Minibinder variants against a YfiR family protein

The target was a YfiR family protein from Flavobacteriales.

Target sequence: MAVVPFSVTKSGVPAVQRGIQRALLWVGLPMVVLAAWAFQGGVQDPKLDTTDTQLVLKSLMLGQFVKANQWPASEGAGTFDVAVHNKPALVEALAPKFAGSAIGATPLRVLSLDKADEADAPRLLYTEATGPELDEVLRAVKGDATLVVTAFQPTLMEGVTINFFISNDGLKYEINPEEAEKRGILLGNIIMSCAASR

Starting binder sequence: MTEKEQVLDAWEIPPALGVRYERDGDNKRLAFPYSTPREVTYRASDKIQDDPDFALRISYNTRQAVMLLDYRRKQ

This is the structural model for those sequences.
Amino acid sequence: MAVVPFSVTKSGVPAVQRGIQRALLWVGLPMVVLAAWAFQGGVQDPKLDTTDTQLVLKSLMLGQFVKANQWPASEGAGTFDVAVHNKPALVEALAPKFAGSAIGATPLRVLSLDKADEADAPRLLYTEATGPELDEVLRAVKGDATLVVTAFQPTLMEGVTINFFISNDGLKYEINPEEAEKRGILLGNIIMSCAASR
Amino acid sequence: MTEKEQVLDAWEIPPALGVRYERDGDNKRLAFPYSTPREVTYRASDKIQDDPDFALRISYNTRQAVMLLDYRRKQ
């Protein structure tokens, strides 16, 4: 039950946990998809427009990623840039969430990139690109303190820290902390503990 | 005022939107129908995440057509 290992264990928080016992952590009810909801939405099993819901969920999770992680100090940067490569619908979903936002004293700005080479060391870069196009994106942010986030890749690709995927009807993400470390980004405990395995 | 009403009020969630609340021990869950206006869901998520006392996990359930905010006080 993925949704539940939330803080699981004893020690957990949110976690969870390399370390808290019992509760495996976060969530005993996990969260597995908690059957408690069957009487509400499941009655209708409607034709779901998961595209819009996924945009909202990604926006919520991207909000956590920018607030719960720590980037190295930036000389000369006047904004905390969240760059979205070639997905205008996600830009539209993020803009109202981040309007007027700042990380610390640094204003947050959402950018829509049509091409990879428009990236200018953003703090977070989201892309759904694959193959050679992903290689271009990774080259454009090589060496930068950029949290690279992909969606729906078959595996967590080299150079990528976070990949969104769907499992058991839930949007989840997998994470490679080494890629964040290479870029100088400290991942927050909640981001690590909420990550899932395929 | 019920616990649900107190919780919805605390997170500024209009009760007419059909957001559901459940609690199991220390774990609390808000279930937002997919029809919930984005700004309501964003505001609740931001308020919970910005509170240093809470930890928040985000998910959804397609059979029930809800987005889920699961949260608890940090220990």
């Amino acid at each position: 039950m993925a949704v539940v290992p939330f803080s699981v264990t004893k020690s957990g928080v949110p976690a969870v946990q390399r370390g808290i016992q019992r509760a495996l952590l976060w969530v005993g009810l996990p969260m597995v998809v908690l059957a408690a909801w069957a009487f509400q939405g499941g009655v209708q099993d409607p034709k779901l427009d998961t595209t819009d819901t996924q945009l909202v969920l990604k926006s919520l999770m991207l909000g956590q990623f920018v607030k719960a992680n720590q980037w190295p100090a930036s000389e000369g940067a006047g904004t905390f840039d969240v760059a979205v490569h070639n997905k205008p619908a996600l830009v539209e979903a993020l803009a109202p969430k981040f309007a007027g936002s700042a990380i610390g004293a640094t204003p947050l700005r959402v950018l829509s990139l049509d091409k990879a080479d428009e990236a200018d060391a953003p703090r977070l870069l989201y892309t759904e690109a694959t193959g050679p196009e992903l290689d271009e994106v990774l080259r454009a942010v090589k060496g930068d303190a950029t949290l690279v986030v992909t969606a729906f890749q078959p595996t967590l690709m080299e150079g990528v820290t976070i990949n969104f995927f769907i499992s058991n009807d839930g949007l989840k993400y997998e994470i490679n902390p080494e890629e964040a470390e290479k870029r100088g980004i400290l991942l927050g405990n909640i981001i690590m503990s909420c990550a899932a395995s395929r | 005022m019920t616990e649900k009403e107190q919780v919805l009020d605390a997170w500024e969630i209009p009760p007419a939107l059909g957001v559901r609340y459940e609690r199991d021990g220390d774990n609390k869950r808000l279930a937002f129908p997919y029809s919930t206006p984005r700004e309501v869901t964003y505001r609740a998520s931001d308020k919970i995440q910005d509170d240093p006392d809470f930890a928040l996990r985000i998910s959804y359930n397609t059979r029930q057509a809800v987005m889920l905010l699961d949260y608890r006080r940090k220990q």

All structures were predicted, and the binding outcomes were computed from them rather than measured.

The first variant changed binder alanine 55 to methionine in the starting design, the initial parent. Ala55, on strand 3, only grazed target Ile190. The modelled interface was plausibly as stable as before. Met55 rested against Ile190 in a shifted pose, but the added contact apparently counted for little.

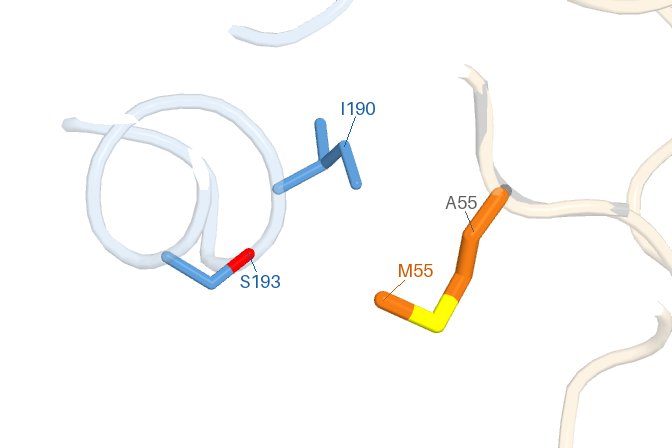
Binder alanine 55 (gray) to methionine (orange), overlaid near target Ile190 and Ser193 (blue). Throughout, dashed lines are the polar contacts of just the one model drawn; the discussion ignores those that don't recur across predictions.

Binder tyrosine 42, on helix 2, was changed to glutamate. Tyr42 lay against target Ser59, Leu60 and Lys97, and hydrogen-bonded to Ser59 and the Ala93 backbone. The variant was predicted to underperform the parent by a wide margin. No reliable pose emerged, probably because a short, charged side chain could not replace the ring's packing and reach.

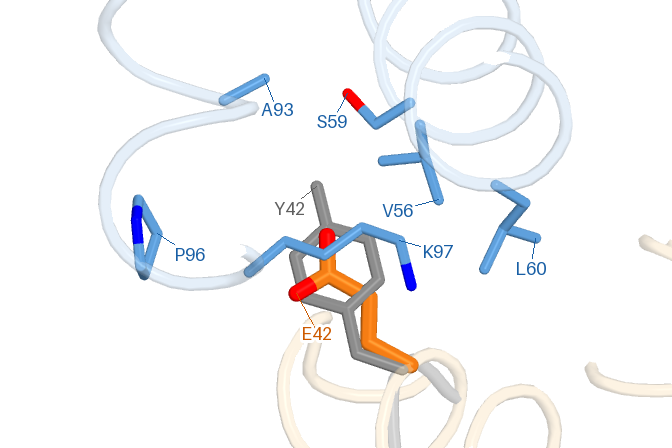
Binder tyrosine 42 to glutamate, overlaid near target Ser59, Leu60, Ala93 and Lys97.

Binder arginine 29, on strand 2 and without lasting target contact, became tyrosine. The result was predicted to be about as tight a binder as the parent. The pose moved, but Tyr29 did not engage the target either.

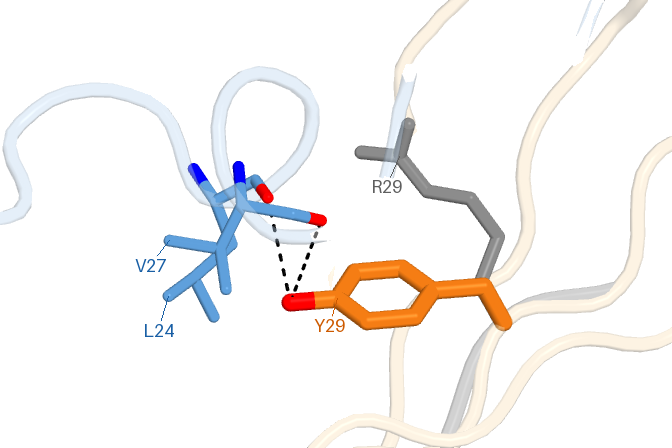
Binder arginine 29 to tyrosine, overlaid near target Leu24 and Val27.

Binder asparagine 61, on strand 3, had no regular target partner and was mutated to tyrosine. With this mutation, predicted binding weakened sharply. The binder could not be placed reliably, and the contacts did not explain why.

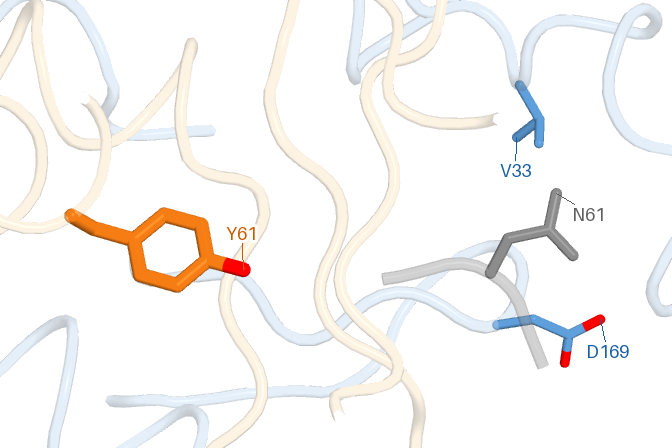
Binder asparagine 61 to tyrosine, overlaid near target Val33 and Asp169.

Binder aspartate 50, which formed a salt bridge from helix 2 to target Lys67, was changed to leucine. This seemed to leave computed affinity far lower. Leu50 leaned on target Gln64 in a different pose, suggesting that the lost charge pair had helped orient the helix.

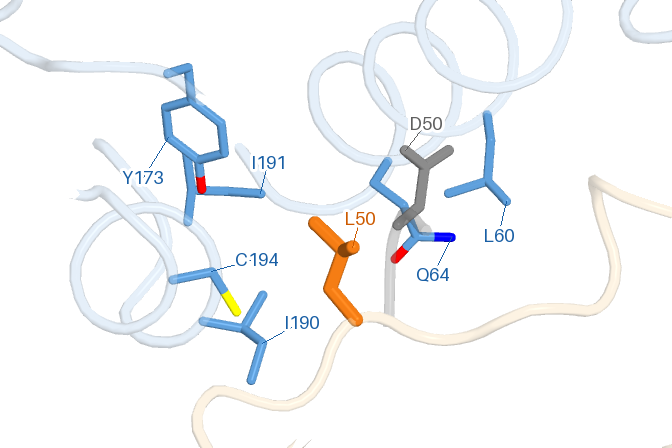
Binder aspartate 50 to leucine, overlaid near target Leu60, Gln64 and Ile190.

Binder arginine 29, still without a steady target partner, was changed to leucine. The modelled interface was plausibly much less stable, with no dependable pose. Since tyrosine had been tolerated, loss of the positive charge alone was an unlikely cause.

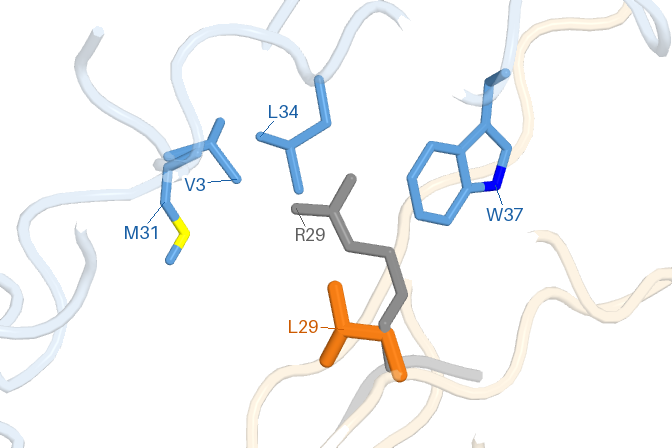
Binder arginine 29 to leucine, overlaid near target Met31, Leu34 and Trp37.

Binder arginine 72, on strand 4 near the like charge of target Arg22, became lysine. In the prediction, the variant performed like the parent. The pose shifted and Lys72 made no consistent contact, so any repulsion relieved was probably minor.

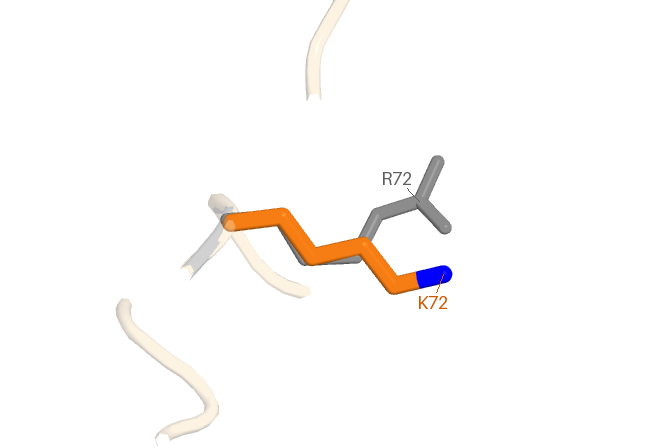
Binder arginine 72 to lysine, overlaid, with no target residue close enough to draw.

Binder glutamine 75, the last residue of the chain, had no persistent target contact and was changed to tryptophan. The result was predicted to be a far looser binder than the parent. It lacked a trustworthy pose, for reasons the contacts did not reveal.

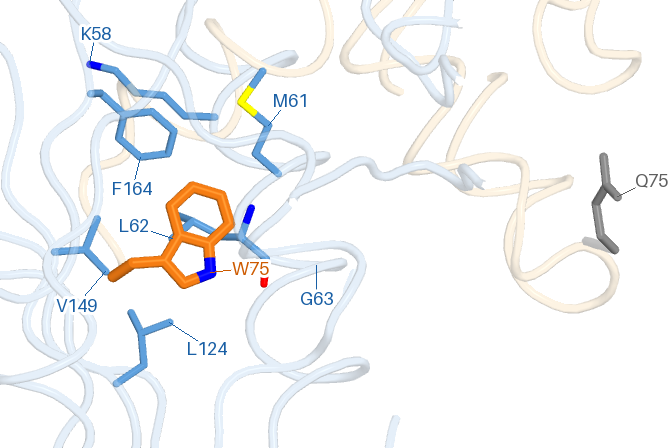
Binder glutamine 75 to tryptophan, overlaid near target Lys58, Met61 and Leu62.

Binder methionine 67, on strand 4, was changed to isoleucine. Met67 sat against Thr53, Val56 and Leu57 on a target helix. With this mutation, predicted binding improved, and the variant became the parent. Ile67 kept the same partners in a shifted pose, while binder Gln49 gained a hydrogen bond to the target Gln64 backbone. Isoleucine is less flexible than methionine and favors strands, so it may have presented a firmer surface to this largely nonpolar patch.

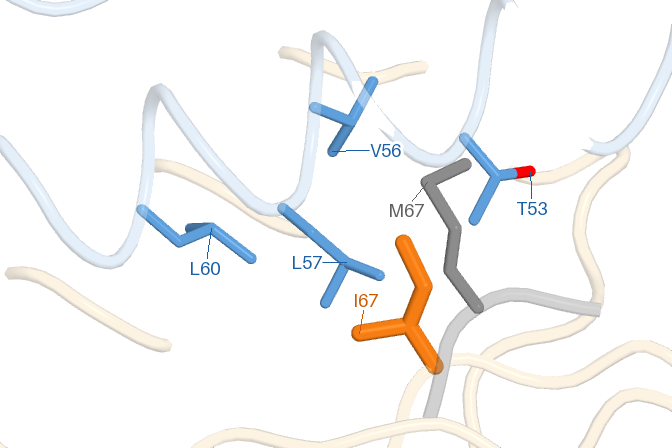
Binder methionine 67 to isoleucine, with target Thr53, Val56, Leu57 and Leu60.

In the Ile67 parent, binder arginine 29, which had no regular contact with the target, became glutamate. Computed affinity appeared to fall a long way, and no credible pose was found. The contacts did not explain why this position accepted tyrosine but neither leucine nor glutamate.

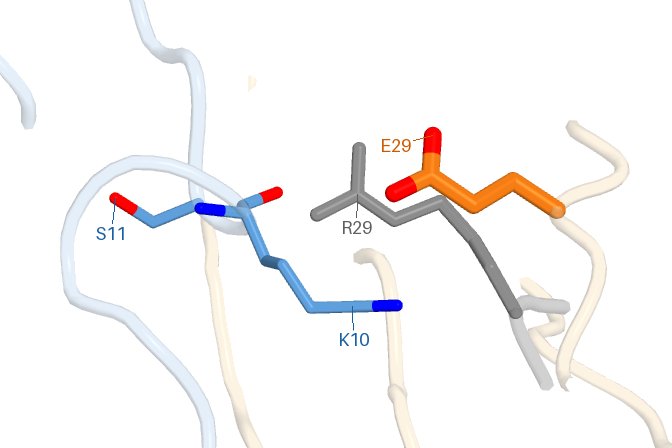
Binder arginine 29 to glutamate, overlaid near target Lys10 and Ser11.

Binder aspartate 70, on strand 4 with no fixed target partner, was changed to alanine. The modelled interface was plausibly as stable as the parent's. Ala70 was also unengaged. As the pose shifted, binder Tyr42 met target Pro96 and binder Gln49 lost its bond to the target Gln64 backbone, changes that may have offset each other.

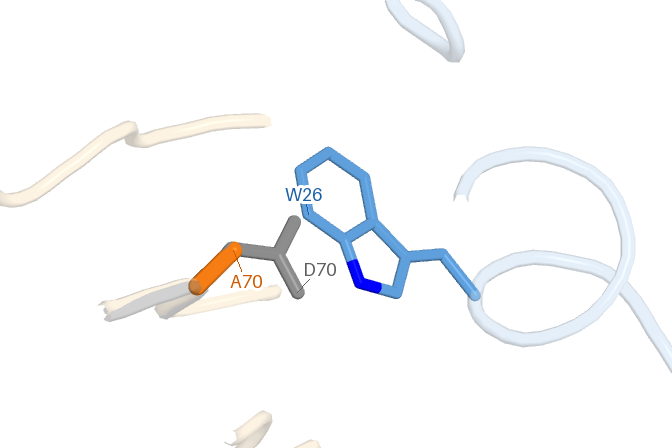
Binder aspartate 70 to alanine, overlaid near target Trp26.

Neighboring binder tyrosine 71, likewise without sustained target contact, became leucine. The variant was predicted to perform like the parent. Leu71 found no partner despite a shift in pose, suggesting that the interface did not need this ring.

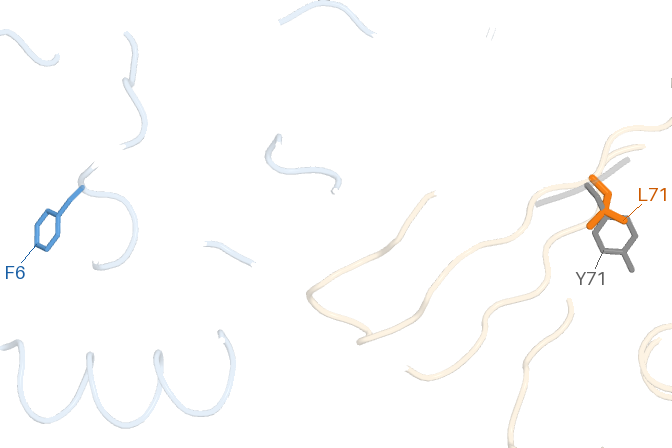
Binder tyrosine 71 to leucine, with target Phe6.

Binder alanine 44, on helix 2 but not regularly touching the target, was mutated to threonine. The result was expected to bind about as tightly as the parent. The pose differed, but Thr44 also stayed out of the interface.

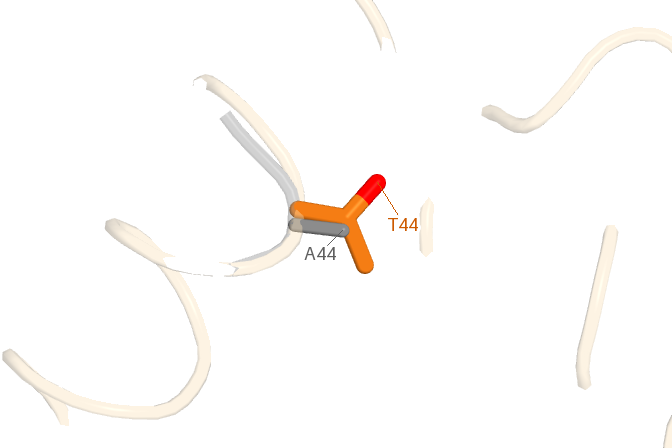
Binder alanine 44 to threonine, with no target residue close enough to draw.

Binder glutamine 49, on helix 2, was changed to histidine. Gln49 lay against target Gln64 and Lys67 and hydrogen-bonded to the Gln64 backbone. With this mutation, predicted binding weakened. His49 touched both residues in a different pose but lacked the bond, perhaps because its ring could not place a donor where the flexible amide had.

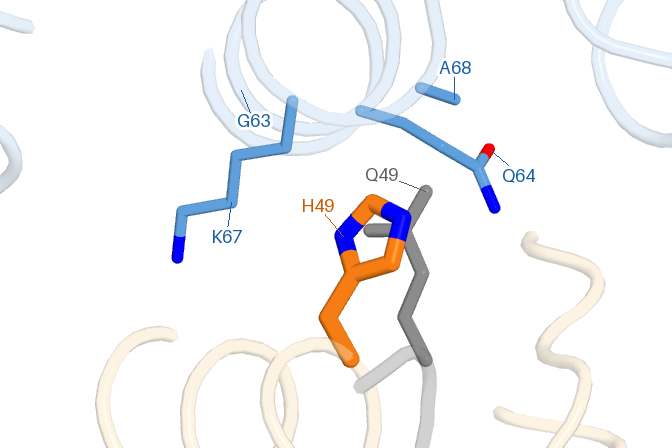
Binder glutamine 49 to histidine, with target Gly63, Gln64, Lys67 and Ala68.

Binder tyrosine 42 was changed to arginine. In this parent, Tyr42 touched target Val56, Ser59, Leu60 and Lys97 and retained its hydrogen bonds to Ser59 and the Ala93 backbone. The mutation seemed to leave predicted affinity far lower, with no convincing pose. Both charges had now fared poorly here, suggesting that the site favored an uncharged ring with a polar tip.

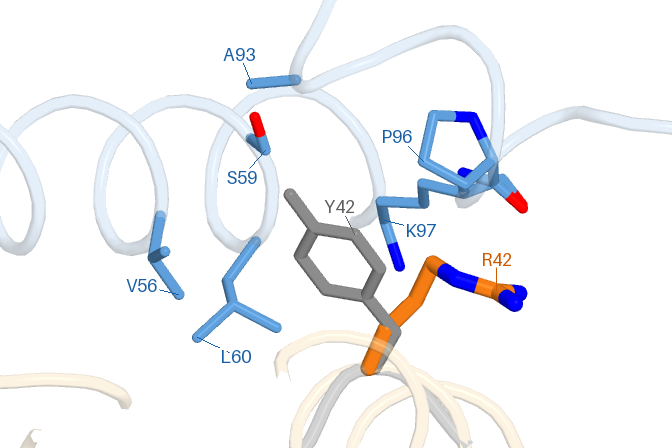
Binder tyrosine 42 to arginine, overlaid near target Val56, Ser59, Leu60 and Lys97.

Binder tyrosine 60, on strand 3, was changed to glutamate. Tyr60 rested on target Leu57, Gly170 and Leu171. The modelled interface was plausibly more stable, and this variant became the parent. Glu60 still touched Leu57 and Gly170 and now hydrogen-bonded to the Leu171 backbone. A carboxylate is a good acceptor for a backbone NH, which may have outweighed the loss of binder Gln49's bond to target Gln64 as the pose shifted.

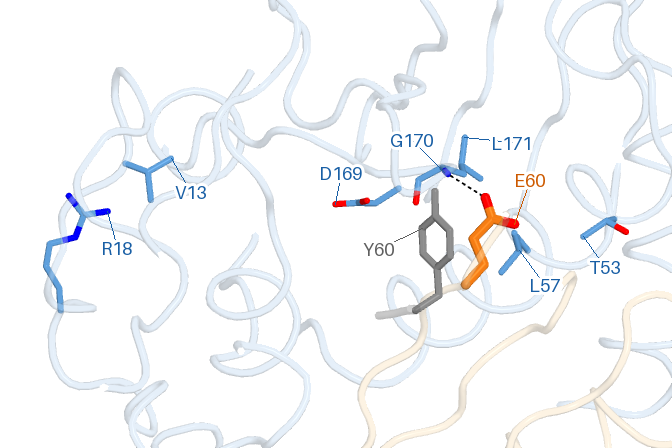
Binder tyrosine 60 to glutamate, with target Leu57, Gly170 and Leu171.

In the parent carrying Ile67 and Glu60, binder tyrosine 34, a loop residue lying on target Thr53, became leucine. This seemed to leave computed affinity about where it was. Leu34 still covered Thr53, which apparently did not require a ring, while binder Tyr42 lost touch with target Val56 in the shifted pose.

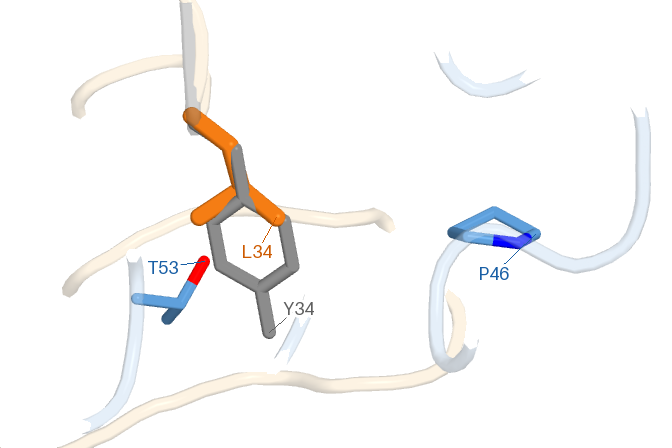
Binder tyrosine 34 to leucine, overlaid near target Pro46 and Thr53.

The best design carried forward only methionine 67 to isoleucine and tyrosine 60 to glutamate. It was predicted to bind far better than the starting design, with a well-defined interface.

Final binder sequence: MTEKEQVLDAWEIPPALGVRYERDGDNKRLAFPYSTPREVTYRASDKIQDDPDFALRISENTRQAVILLDYRRKQ

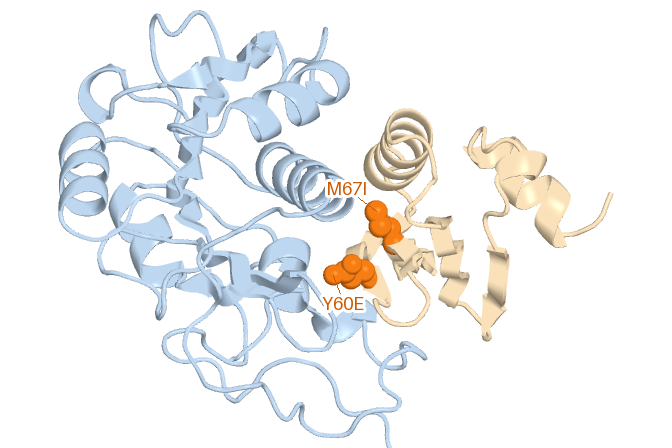
The final complex, with the target pale blue, the binder pale orange, and binder Glu60 and Ile67 as orange spheres.

Overall, the predictions favored nonpolar cover for the target helix running through Thr53, Val56, Leu57, Leu60 and Met61, supplied by binder Tyr34, Thr41, Tyr42, Ile58 and Ile67. Binder position 42 did best with tyrosine, which combined packing with hydrogen bonds. Position 67 preferred isoleucine to methionine, and position 34 accepted tyrosine or leucine.

Around that core, the predictions favored polar binder residues: glutamate at 60 for the target Leu171 backbone, aspartate at 50 for target Lys67, and glutamine at 49 beside target Gln64. Other contacts in the final model were never tested by mutation. These included salt bridges from binder Arg38 to target Asp52 and from binder Asp46 to target Lys67 and Lys97, and hydrogen bonds from the binder Leu56 backbone to target Gln64 and from binder Arg57 to target Ser193.

The predictions argued against glutamate or arginine at binder position 42, leucine at 50 and histidine at 49. Positions without target contacts were not always free to vary, since leucine or glutamate at 29, tyrosine at 61 and tryptophan at 75 each greatly weakened predicted binding.